# Side-chain swaps in an antibody against a Myxococcus AMIN domain protein

Our target was an AMIN domain-containing protein from Myxococcus, and the sequence shown may be just one domain of it. The site lay mostly along a loop, where exposed hydrophobic side chains were interspersed with polar ones. The binder was an antibody Fv, and we'll number each chain sequentially rather than by an antibody scheme.

Target sequence: MEPSRQGGASSDVTVSSRRKTLTLVGFQPQASASRVFVRTNEPVSYSVSEQGRVVVLELENTRVDSSNNTLPLDTSFFASPVLRVDPSASGRDVRITIQLRQATPFQARQEGNVISLDFQRTGR

Starting antibody: VH: EVQLVESGGGLVQPGGSLRLSCAASGFTLSTYYMHWVRQAPGKGLEWVAYILARSGSTDYADSVKGRFTISADTSKNTAYLQMNSLRAEDTAVYYCARGPSEGLGPFKNLAPYWGQGTLVTVSS VL: DIQMTQSPSSLSASVGDRVTITCRASQDIYNKLAWYQQKPGKAPKLLIYSASYLASGVPSRFSGSGSGTDFTLTISSLQPEDFATYYCQQSLEYPVTFGQGTKVEIK

Here is the predicted structure of the unmutated complex.
């Protein structure tokens, strides 16, 4: 597996120069996919990289607003490729580390203040 | 590996007291919803109490409210159930169960991981 | 409190049979319904959450359906390891409540 990178803000999303705040990290199992999502107080620039069974979402110029948003999500009991989601501060950025059961295709998208990564179903 | 080991069960007379322990390993107990669930011999499951130790949040079933106290010692990674004013109908196997991590709030009432239980017998 | 009523209380079935267990909530719980399996002398095991989603490691012969107040657990082809007692549980609110259980016996 080689690292891959997917990043940026959508062309319809304006990103200010202000320091942003991560306000929510969530997980939503769905019928055809497993969604990891984050919400910020304003749209942020982001990048996604992947190496093996680890996917990293970086939120630029963003801080964690409280200890609640550094708490890991243990998703291992879902029938999902996602095992664990670990938010952490990384210099001036926020890093969301996503552990997978196995390397799994995903799509990233941004809708305003929400960035979502949709991982295909387990068993592929 | 997630493990929950209950201890402290035994024979006690009506009106007596007993303290159950749930020793946790493989995760940080304070950031998970922790539950006690009991099962009288030959009967179904009855939820008793929960604690989210990081916030101090607790709640109890009406059948035990005022008599039982759930608590945790985060330095020992252990949850407790203090049972006072015990009655014959409190006779049951008591299970410790781990709910999801705090960030998975919509799923907080699920119990994907259980210990093997400890028997409490309240008899003259 | 939300009361959960299971049906039947017990059943006997042969290996390979399709088995259906129902659970009714006393009020709307949307899709906030879980199913657990418990074998004699063992702790319960989560099978299904949110009415229809399998927990990790659960065989695909198990399925759940329903919403609102009426829910069903189905085992499409009963296996010898499936005889156990099954409990539904509403996951909407405290106090957490379970159905009274359905004992499935192979015969």
């Amino acid at each position: 597996m080689e690292p891959s990178r997917q990043g940026g803000a959508s062309s319809d999303v304006t990103v200010s120069s202000r320091r942003k705040t991560l306000t929510l990290v969530g997980f939503q199992p769905q019928a055809s996919a497993s969604r990891v999502f984050v919400r910020t107080n304003e749209p942020v620039s982001y990048s996604v990289s992947e190496q093996g069974r680890v996917v990293v979402l970086e939120l630029e110029n963003t801080r964690v607003d409280s200890s609640n948003n550094t708490l890991p999500l243990d998703t291992s009991f879902f029938a999902s490729p996602v095992l664990r989601v670990d938010p952490s501060a990384s210099g001036r950025d926020v890093r969301i580390t996503i552990q997978l059961r196995q390397a799994t295709p995903f799509q990233a998208r941004q809708e305003g203040n929400v960035i979502s990564l949709d991982f295909q179903r387990t068993g592929r | 590996e997630v493990q929950l080991v209950e201890s402290g069960g035994g024979l006690v007379q009506p009106g007596g007291s007993l303290r159950l322990s749930c020793a946790a390993s493989g995760f940080t107990l304070s950031t998970y919803y922790m539950h006690w669930v009991r099962q009288a011999p030959g009967k179904g499951l009855e939820w008793v109490a929960y604690i989210l130790a990081r916030s101090g949040s607790t709640d109890y079933a009406d059948s035990v409210k005022g008599r039982f106290t759930i608590s945790a010692d985060t330095s020992k990674n252990t949850a407790y159930l203090q049972m006072n004013s015990l009655r014959a109908e409190d006779t049951a196997v008591y299970y410790c169960a781990r709910g999801p991590s705090e960030g998975l709030g919509p799923f907080k009432n699920l119990a994907p991981y259980w210990g093997q239980g400890t028997l409490v017998t309240v008899s003259s | 409190d939300i009361q959960m009523t299971q049906s039947p209380s017990s059943l006997s079935a042969s290996v390979g049979d399709r088995v259906t267990i129902t659970c009714r909530a006393s009020q709307d719980i949307y899709n906030k319904l879980a199913w657990y399996q418990q074998k004699p002398g063992k702790a319960p095991k989560l099978l299904i959450y949110s009415a229809s989603y399998l927990a990790s490691g659960v065989p695909s012969r198990f399925s759940g359906s329903g919403s609102g107040t009426d829910f069903t657990l189905t085992i499409s082809s009963l296996q010898p390891e499936d005889f156990a007692t099954y409990y539904c549980q509403q996951s909407l609110e405290y106090p957490v409540t379970f159905g009274q259980g359905t004992k499935v016996e192979i015969k």

The target loop ran from L71 to S80 and included an acid, D74, and two neighboring aromatics, F77 and F78. Nearby were F27 and P29 on a strand, and S67 and N68 in a helix.

Every structure and every verdict on binding here came from computation, and none from experiment. At each step a script made one swap in the parent sequence, meaning the best design up to that point, and the variant was compared with that parent.

## Step 1: light-chain Y53T

We began with light-chain Y53T in CDR-L2, and predicted affinity decreased. The tyrosine had only grazed the target's Q30 and A31, and the threonine variant could not be placed with confidence. A short, branched side chain may have lacked the reach of the ring, though such faint contacts offered little evidence. The tyrosine stayed.

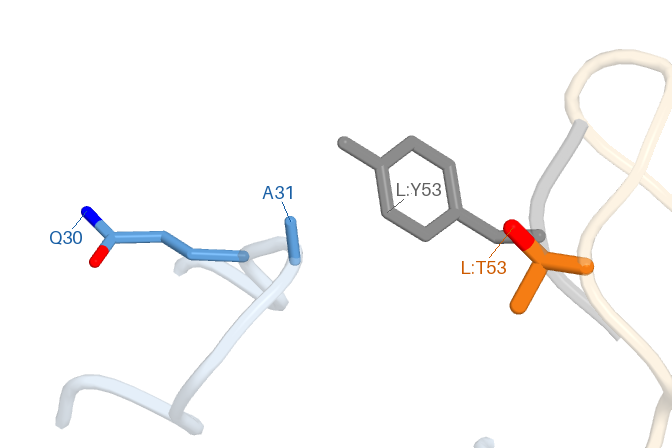
Light-chain Y53T is shown beside target Q30 and A31, with the old side chain in gray, the new one in orange and target residues in blue. The close-ups each come from a single predicted structure, whose polar contacts are dashed; the description keeps to bonds found in a majority of the models.

## Step 2: heavy-chain F107E

Heavy-chain F107E, in CDR-H3, was expected to reduce affinity sharply. The phenylalanine had rested against the target's P29 and F78, while glutamate yielded no reliable pose. Proline and phenylalanine offer a nonpolar surface that suits an aromatic ring, so losing that fit was the likely cost, perhaps compounded by the new charge. We kept F107.

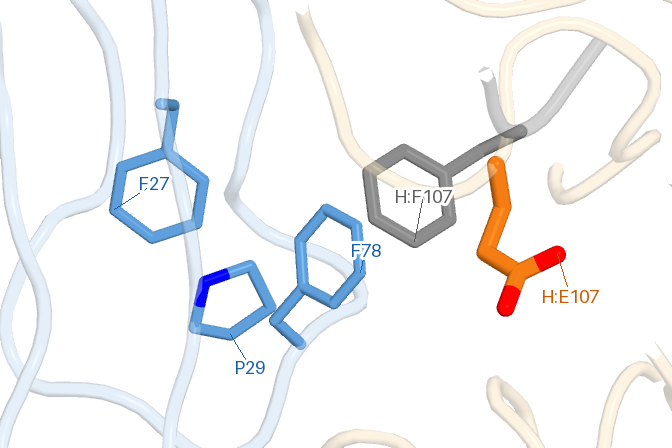
Heavy-chain F107E is shown with target F27, P29 and F78.

## Step 3: heavy-chain G103M

With heavy-chain G103M, also in CDR-H3, predicted affinity fell. Glycine had just brushed the target's V25 and L73. Methionine reached target N68, L71 and L73, but neighboring heavy-chain L104 lost its contact with target F27. Notice that filling space was not enough: a side chain here may have displaced the loop or restricted a backbone shape that glycine allowed. The swap was dropped.

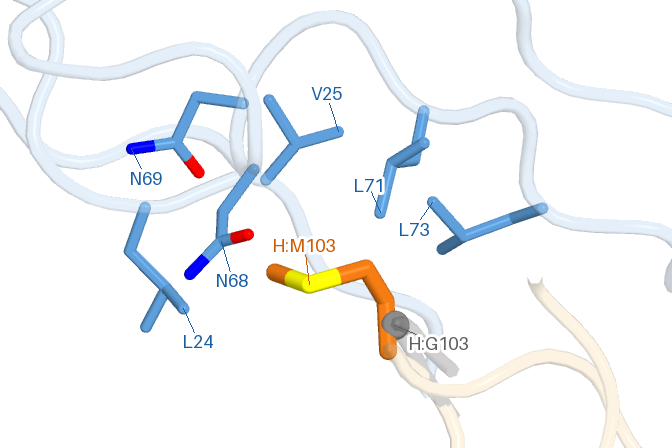
Heavy-chain G103M is shown among target residues including V25, N68, L71 and L73.

## Step 4: heavy-chain S101D

Next came heavy-chain S101D in CDR-H3, which lowered predicted affinity. The serine had hydrogen-bonded to the target backbone at P72 and D74, and the aspartate variant's placement was uncertain. A small hydroxyl can tuck against a backbone and either donate or accept a hydrogen bond, whereas a carboxylate is bulkier and normally only accepts. That may explain the result, and the parent sequence stood.

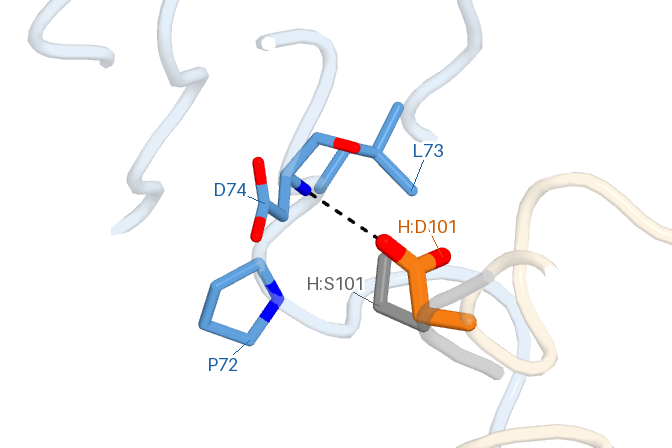
Heavy-chain S101D is shown next to target P72, L73 and D74.

## Step 5: light-chain Y30S

Light-chain Y30S, in CDR-L1, was expected to enhance affinity. Neither residue made a consistent contact with the target, so the differences lay elsewhere. Heavy-chain P100 now met target F77, and light-chain Y53 settled against target A31 and hydrogen-bonded to its backbone. Meanwhile, heavy-chain R54 lost its bond to target S67. The benefit was presumably indirect, and the contacts did not reveal how it arose. This variant became the parent sequence.

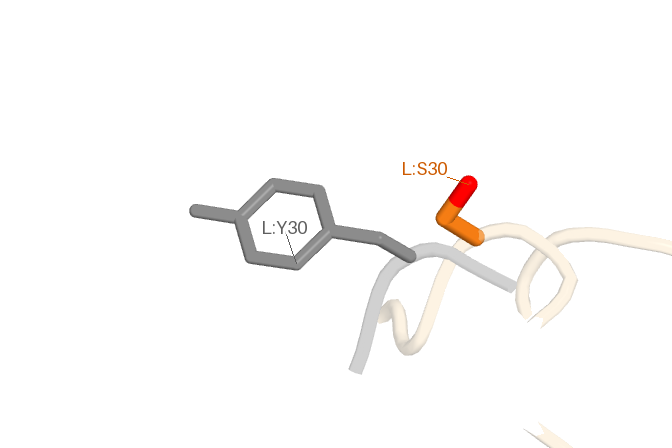
Light-chain Y30S is shown with no target residue near enough to draw.

## Step 6: heavy-chain F107L

Predicted affinity dropped steeply with heavy-chain F107L. As with glutamate, the model offered no dependable pose to replace the one in which phenylalanine met target P29 and F78. Leucine is uncharged and hydrophobic, so charge alone could not account for both results. Together they suggested a need for the size and flat face of the ring, which we retained.

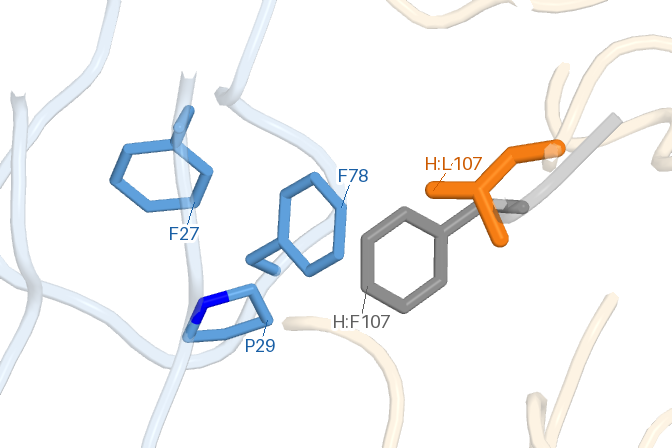
Heavy-chain F107L is shown with target F27, P29 and F78.

## Step 7: heavy-chain P100L

Swapping in heavy-chain P100L, in CDR-H3, decreased predicted affinity. Proline had touched target F77, and leucine touched both F77 and F78. Light-chain Y49 and A55 also gained contact with F77, but heavy-chain L110 lost it. Heavy-chain Y113 gave up its hydrogen bond to target S76, and light-chain Y53 left target Q30. Proline's rigid ring may have held the loop in a shape that served its neighbors. It remained in place.

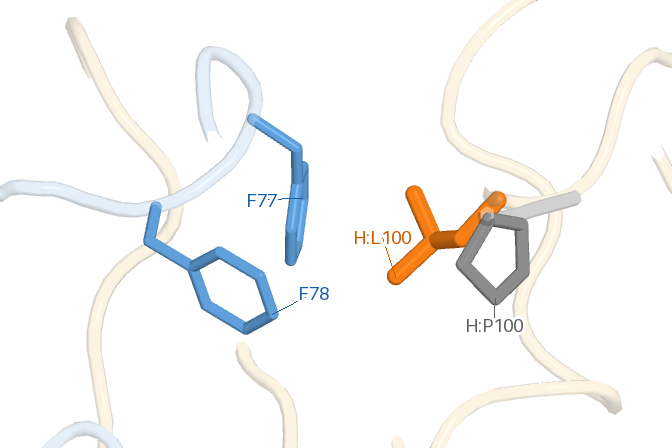
Heavy-chain P100L is shown against target F77 and F78.

## Step 8: heavy-chain T31L

For heavy-chain T31L, in CDR-H1, predicted affinity increased. Threonine had packed against target L71, whereas leucine only skimmed L71 and P72, and light-chain Y53 lost its bond to the backbone of target A31. A nonpolar side chain was chemically reasonable beside leucine and proline, but these contacts did not explain the gain. The swap joined light-chain Y30S in the parent sequence.

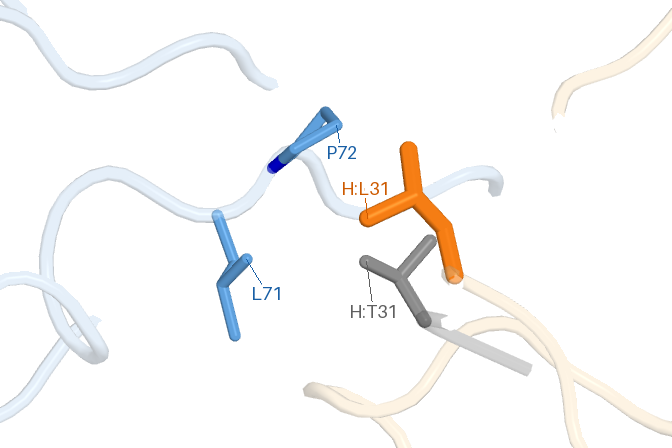
Heavy-chain T31L is shown beside target L71 and P72.

## Step 9: heavy-chain S101D

On this newer parent, heavy-chain S101D was expected to reduce affinity greatly. Aspartate preserved the serine's hydrogen bond to the backbone of target D74, and both it and heavy-chain L104 picked up contact with target L73. However, heavy-chain Y32 lost its own bond to D74. Crowding, possibly with repulsion between the acids, may have disturbed the arrangement there. Serine stayed again.

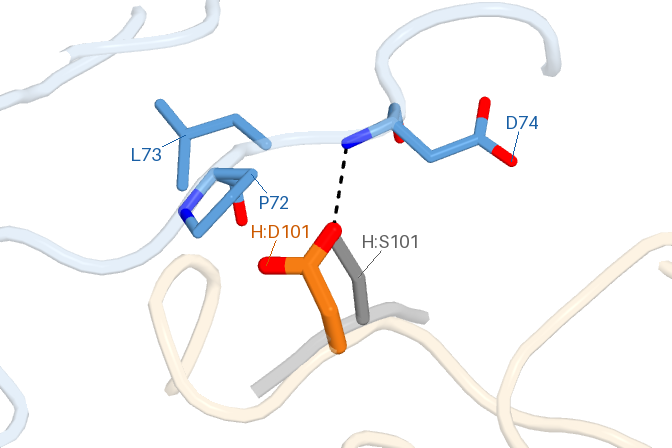
Heavy-chain S101D is shown with target P72, L73 and D74.

## Step 10: heavy-chain L110Y

A large decrease in predicted affinity followed heavy-chain L110Y in CDR-H3. Leucine had lain against target F77, but tyrosine found no lasting contact with the target, and light-chain Y49 met F77 instead. Aromatic rings often pair well, yet this one may have been too bulky for the available space. We held on to leucine.

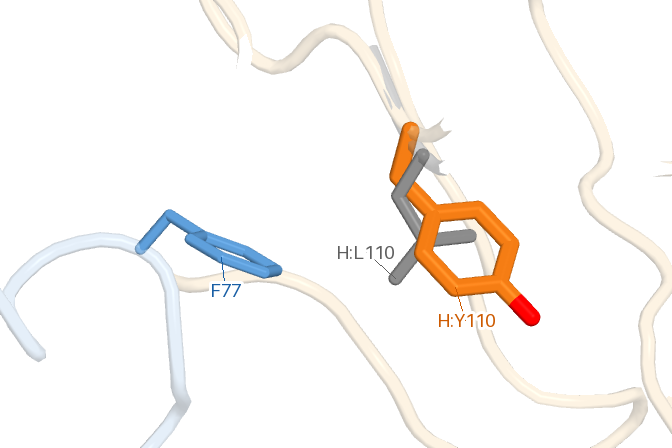
Heavy-chain L110Y is shown near target F77.

## Step 11: heavy-chain L104R

Heavy-chain L104R, in CDR-H3, cut predicted affinity substantially. The leucine had nestled against target F27 and F78, and the arginine variant could not be confidently positioned. A long, charged side chain was probably a poor match for that hydrophobic patch, since burying a charge without a partner is costly. The parent sequence was unchanged.

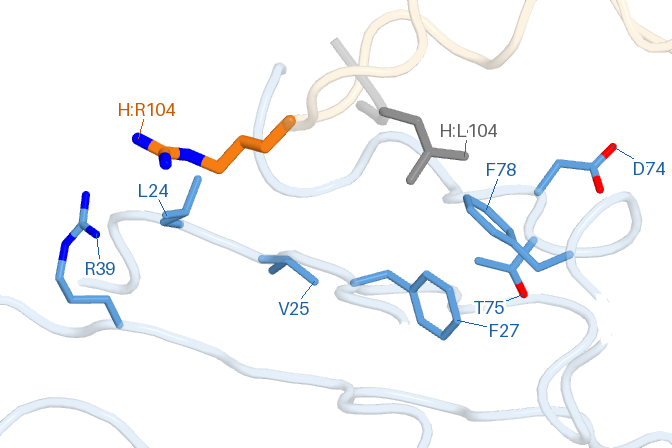
Heavy-chain L104R, with the variant overlaid on its parent's pose, is shown among target residues including F27, T75 and F78.

## Step 12: heavy-chain R54Y

In CDR-H2, heavy-chain R54Y was expected to reduce affinity markedly. Arginine had hydrogen-bonded to target N68 while leaning on L71. Tyrosine touched both but made no hydrogen bond. Heavy-chain L31 closed in on L71, while heavy-chain Y32 lost its bond to target D74 and light-chain Y53 lost contact with target Q30. Arginine's flexible stem and polar tip seemed better suited to this mixed surface, and we kept it.

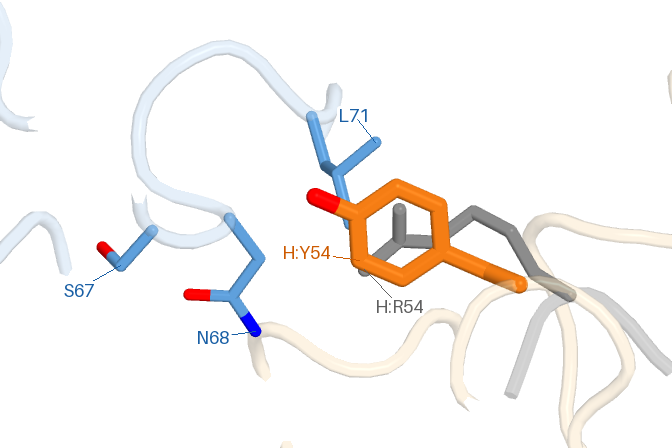
Heavy-chain R54Y is shown with target S67, N68 and L71.

## Step 13: heavy-chain P100I

With heavy-chain P100I, predicted affinity went down a long way. Isoleucine contacted target F77 just as proline had, while heavy-chain L104 gained target L73 and light-chain Y49 gained F77. Those contacts did not account for the loss. Still, both leucine and isoleucine had now fallen short, which fitted the idea that proline's compactness or backbone constraint mattered. The swap was not carried forward.

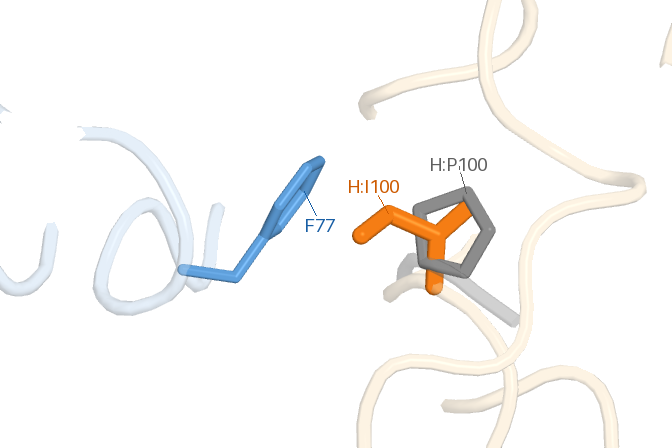
Heavy-chain P100I is shown against target F77.

## Step 14: heavy-chain R98Y

At the base of CDR-H3, heavy-chain R98Y brought a steep decline in predicted affinity. Arginine's salt bridge to target D74 gave way to a hydrogen bond from tyrosine. Heavy-chain S101 regained its bond to the backbone of target P72, and heavy-chain E102 and L104 reached target N68 and L73, respectively, while light-chain Y53 left target Q30. The additions apparently could not make up for losing the acid's positive partner, so arginine remained.

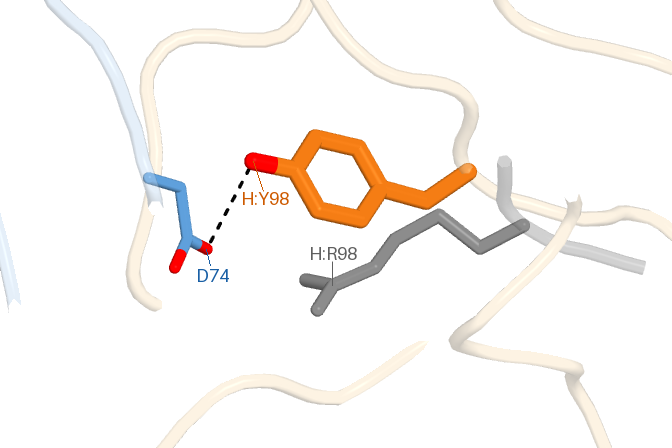
Heavy-chain R98Y is shown facing target D74.

## Step 15: light-chain Y49R

The framework swap light-chain Y49R was expected to reduce affinity considerably. Arginine touched the same target residues as tyrosine, P29 and F78, while light-chain L46 lost contact with target F77. Having the same neighbors did not guarantee the same fit: a flexible, charged group probably suited this nonpolar surface less well than a ring. We set the variant aside.

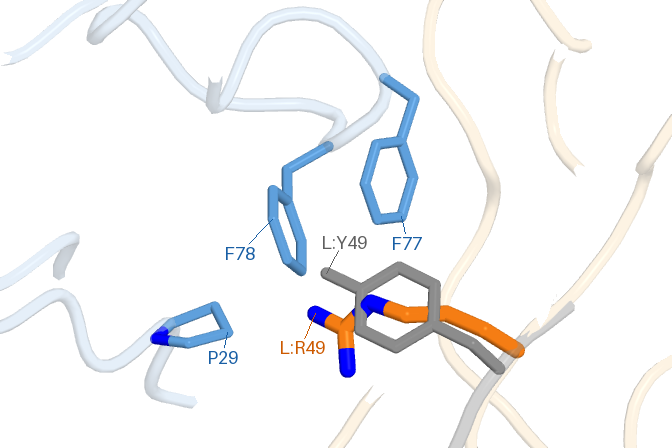
Light-chain Y49R is shown with target P29, F77 and F78.

## Step 16: heavy-chain S101K

Predicted affinity fell heavily with heavy-chain S101K. Serine had bonded to the backbone of target D74, and the lysine variant gave no trustworthy pose. You might have expected a positive charge to help near an acid, but both charges had now fared poorly here. The position seemed to call for something small and neutral, and serine stayed.

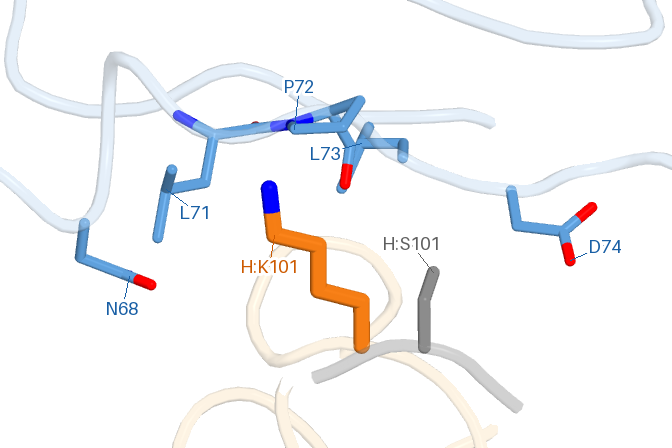
Heavy-chain S101K is shown among target N68, L71, P72, L73 and D74.

## Step 17: light-chain Y49F

Light-chain Y49F increased predicted affinity. Without the hydroxyl, the ring traded contact with target P29 for F77 while keeping F78. Light-chain Y53 left target Q30, came to rest on F78 and A79, and hydrogen-bonded to the A79 backbone. Light-chain L46 lost contact with F77, as it had with arginine, so that loss alone did not decide the outcome. A wholly nonpolar ring plausibly sat better against the target's phenylalanines. This swap was kept.

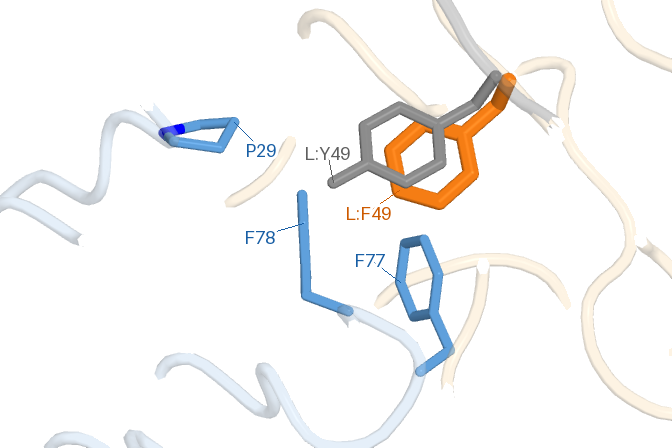
Light-chain Y49F is shown with target P29, F77 and F78.

## The resulting antibody

The best design overall combined heavy-chain T31L with light-chain Y30S and Y49F. Its predicted affinity was far higher than that of the starting antibody, and its interface was modelled with confidence.

Final antibody: VH: EVQLVESGGGLVQPGGSLRLSCAASGFTLSLYYMHWVRQAPGKGLEWVAYILARSGSTDYADSVKGRFTISADTSKNTAYLQMNSLRAEDTAVYYCARGPSEGLGPFKNLAPYWGQGTLVTVSS VL: DIQMTQSPSSLSASVGDRVTITCRASQDISNKLAWYQQKPGKAPKLLIFSASYLASGVPSRFSGSGSGTDFTLTISSLQPEDFATYYCQQSLEYPVTFGQGTKVEIK

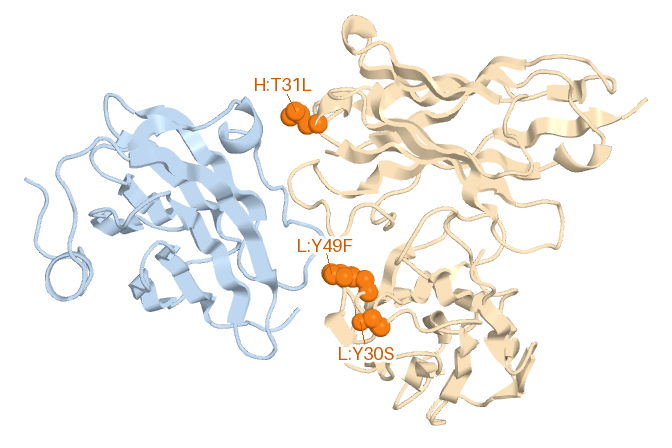
The whole final complex is shown with the target in pale blue, the antibody in pale orange and the side chains that differ from the start as orange spheres.

## What this target wanted

First, the predictions favored nonpolar, well-fitted side chains around the target's P29, F77 and F78. That meant phenylalanine at heavy-chain 107 and light-chain 49, proline at heavy-chain 100, and tyrosine at light-chain 53. Leucine was preferred at heavy-chain 104 and 110, although in the final model the former lay on target T75 and the latter made no clear contact.

Second, they favored specific polar partners. Target D74 took a salt bridge from heavy-chain R98, a hydrogen bond from heavy-chain Y32 and a backbone bond from the small heavy-chain S101. Heavy-chain R54 bonded to target N68 and covered L71. The final model also paired heavy-chain Y113 with target S76, and the backbones of light-chain L54 and S56 with those of target A79 and F77, though no swap tested these positions. Leucine at heavy-chain 31 and serine at light-chain 30 were favored for less clear reasons.

The predictions argued against charges on the hydrophobic patch, extra bulk at heavy-chain 100, 101, 103 or 110, and tyrosine in place of either interface arginine. New contacts often accompanied lower predicted affinity, so the designs that fared best were those that preserved the aromatic packing and the polar bonds around target D74.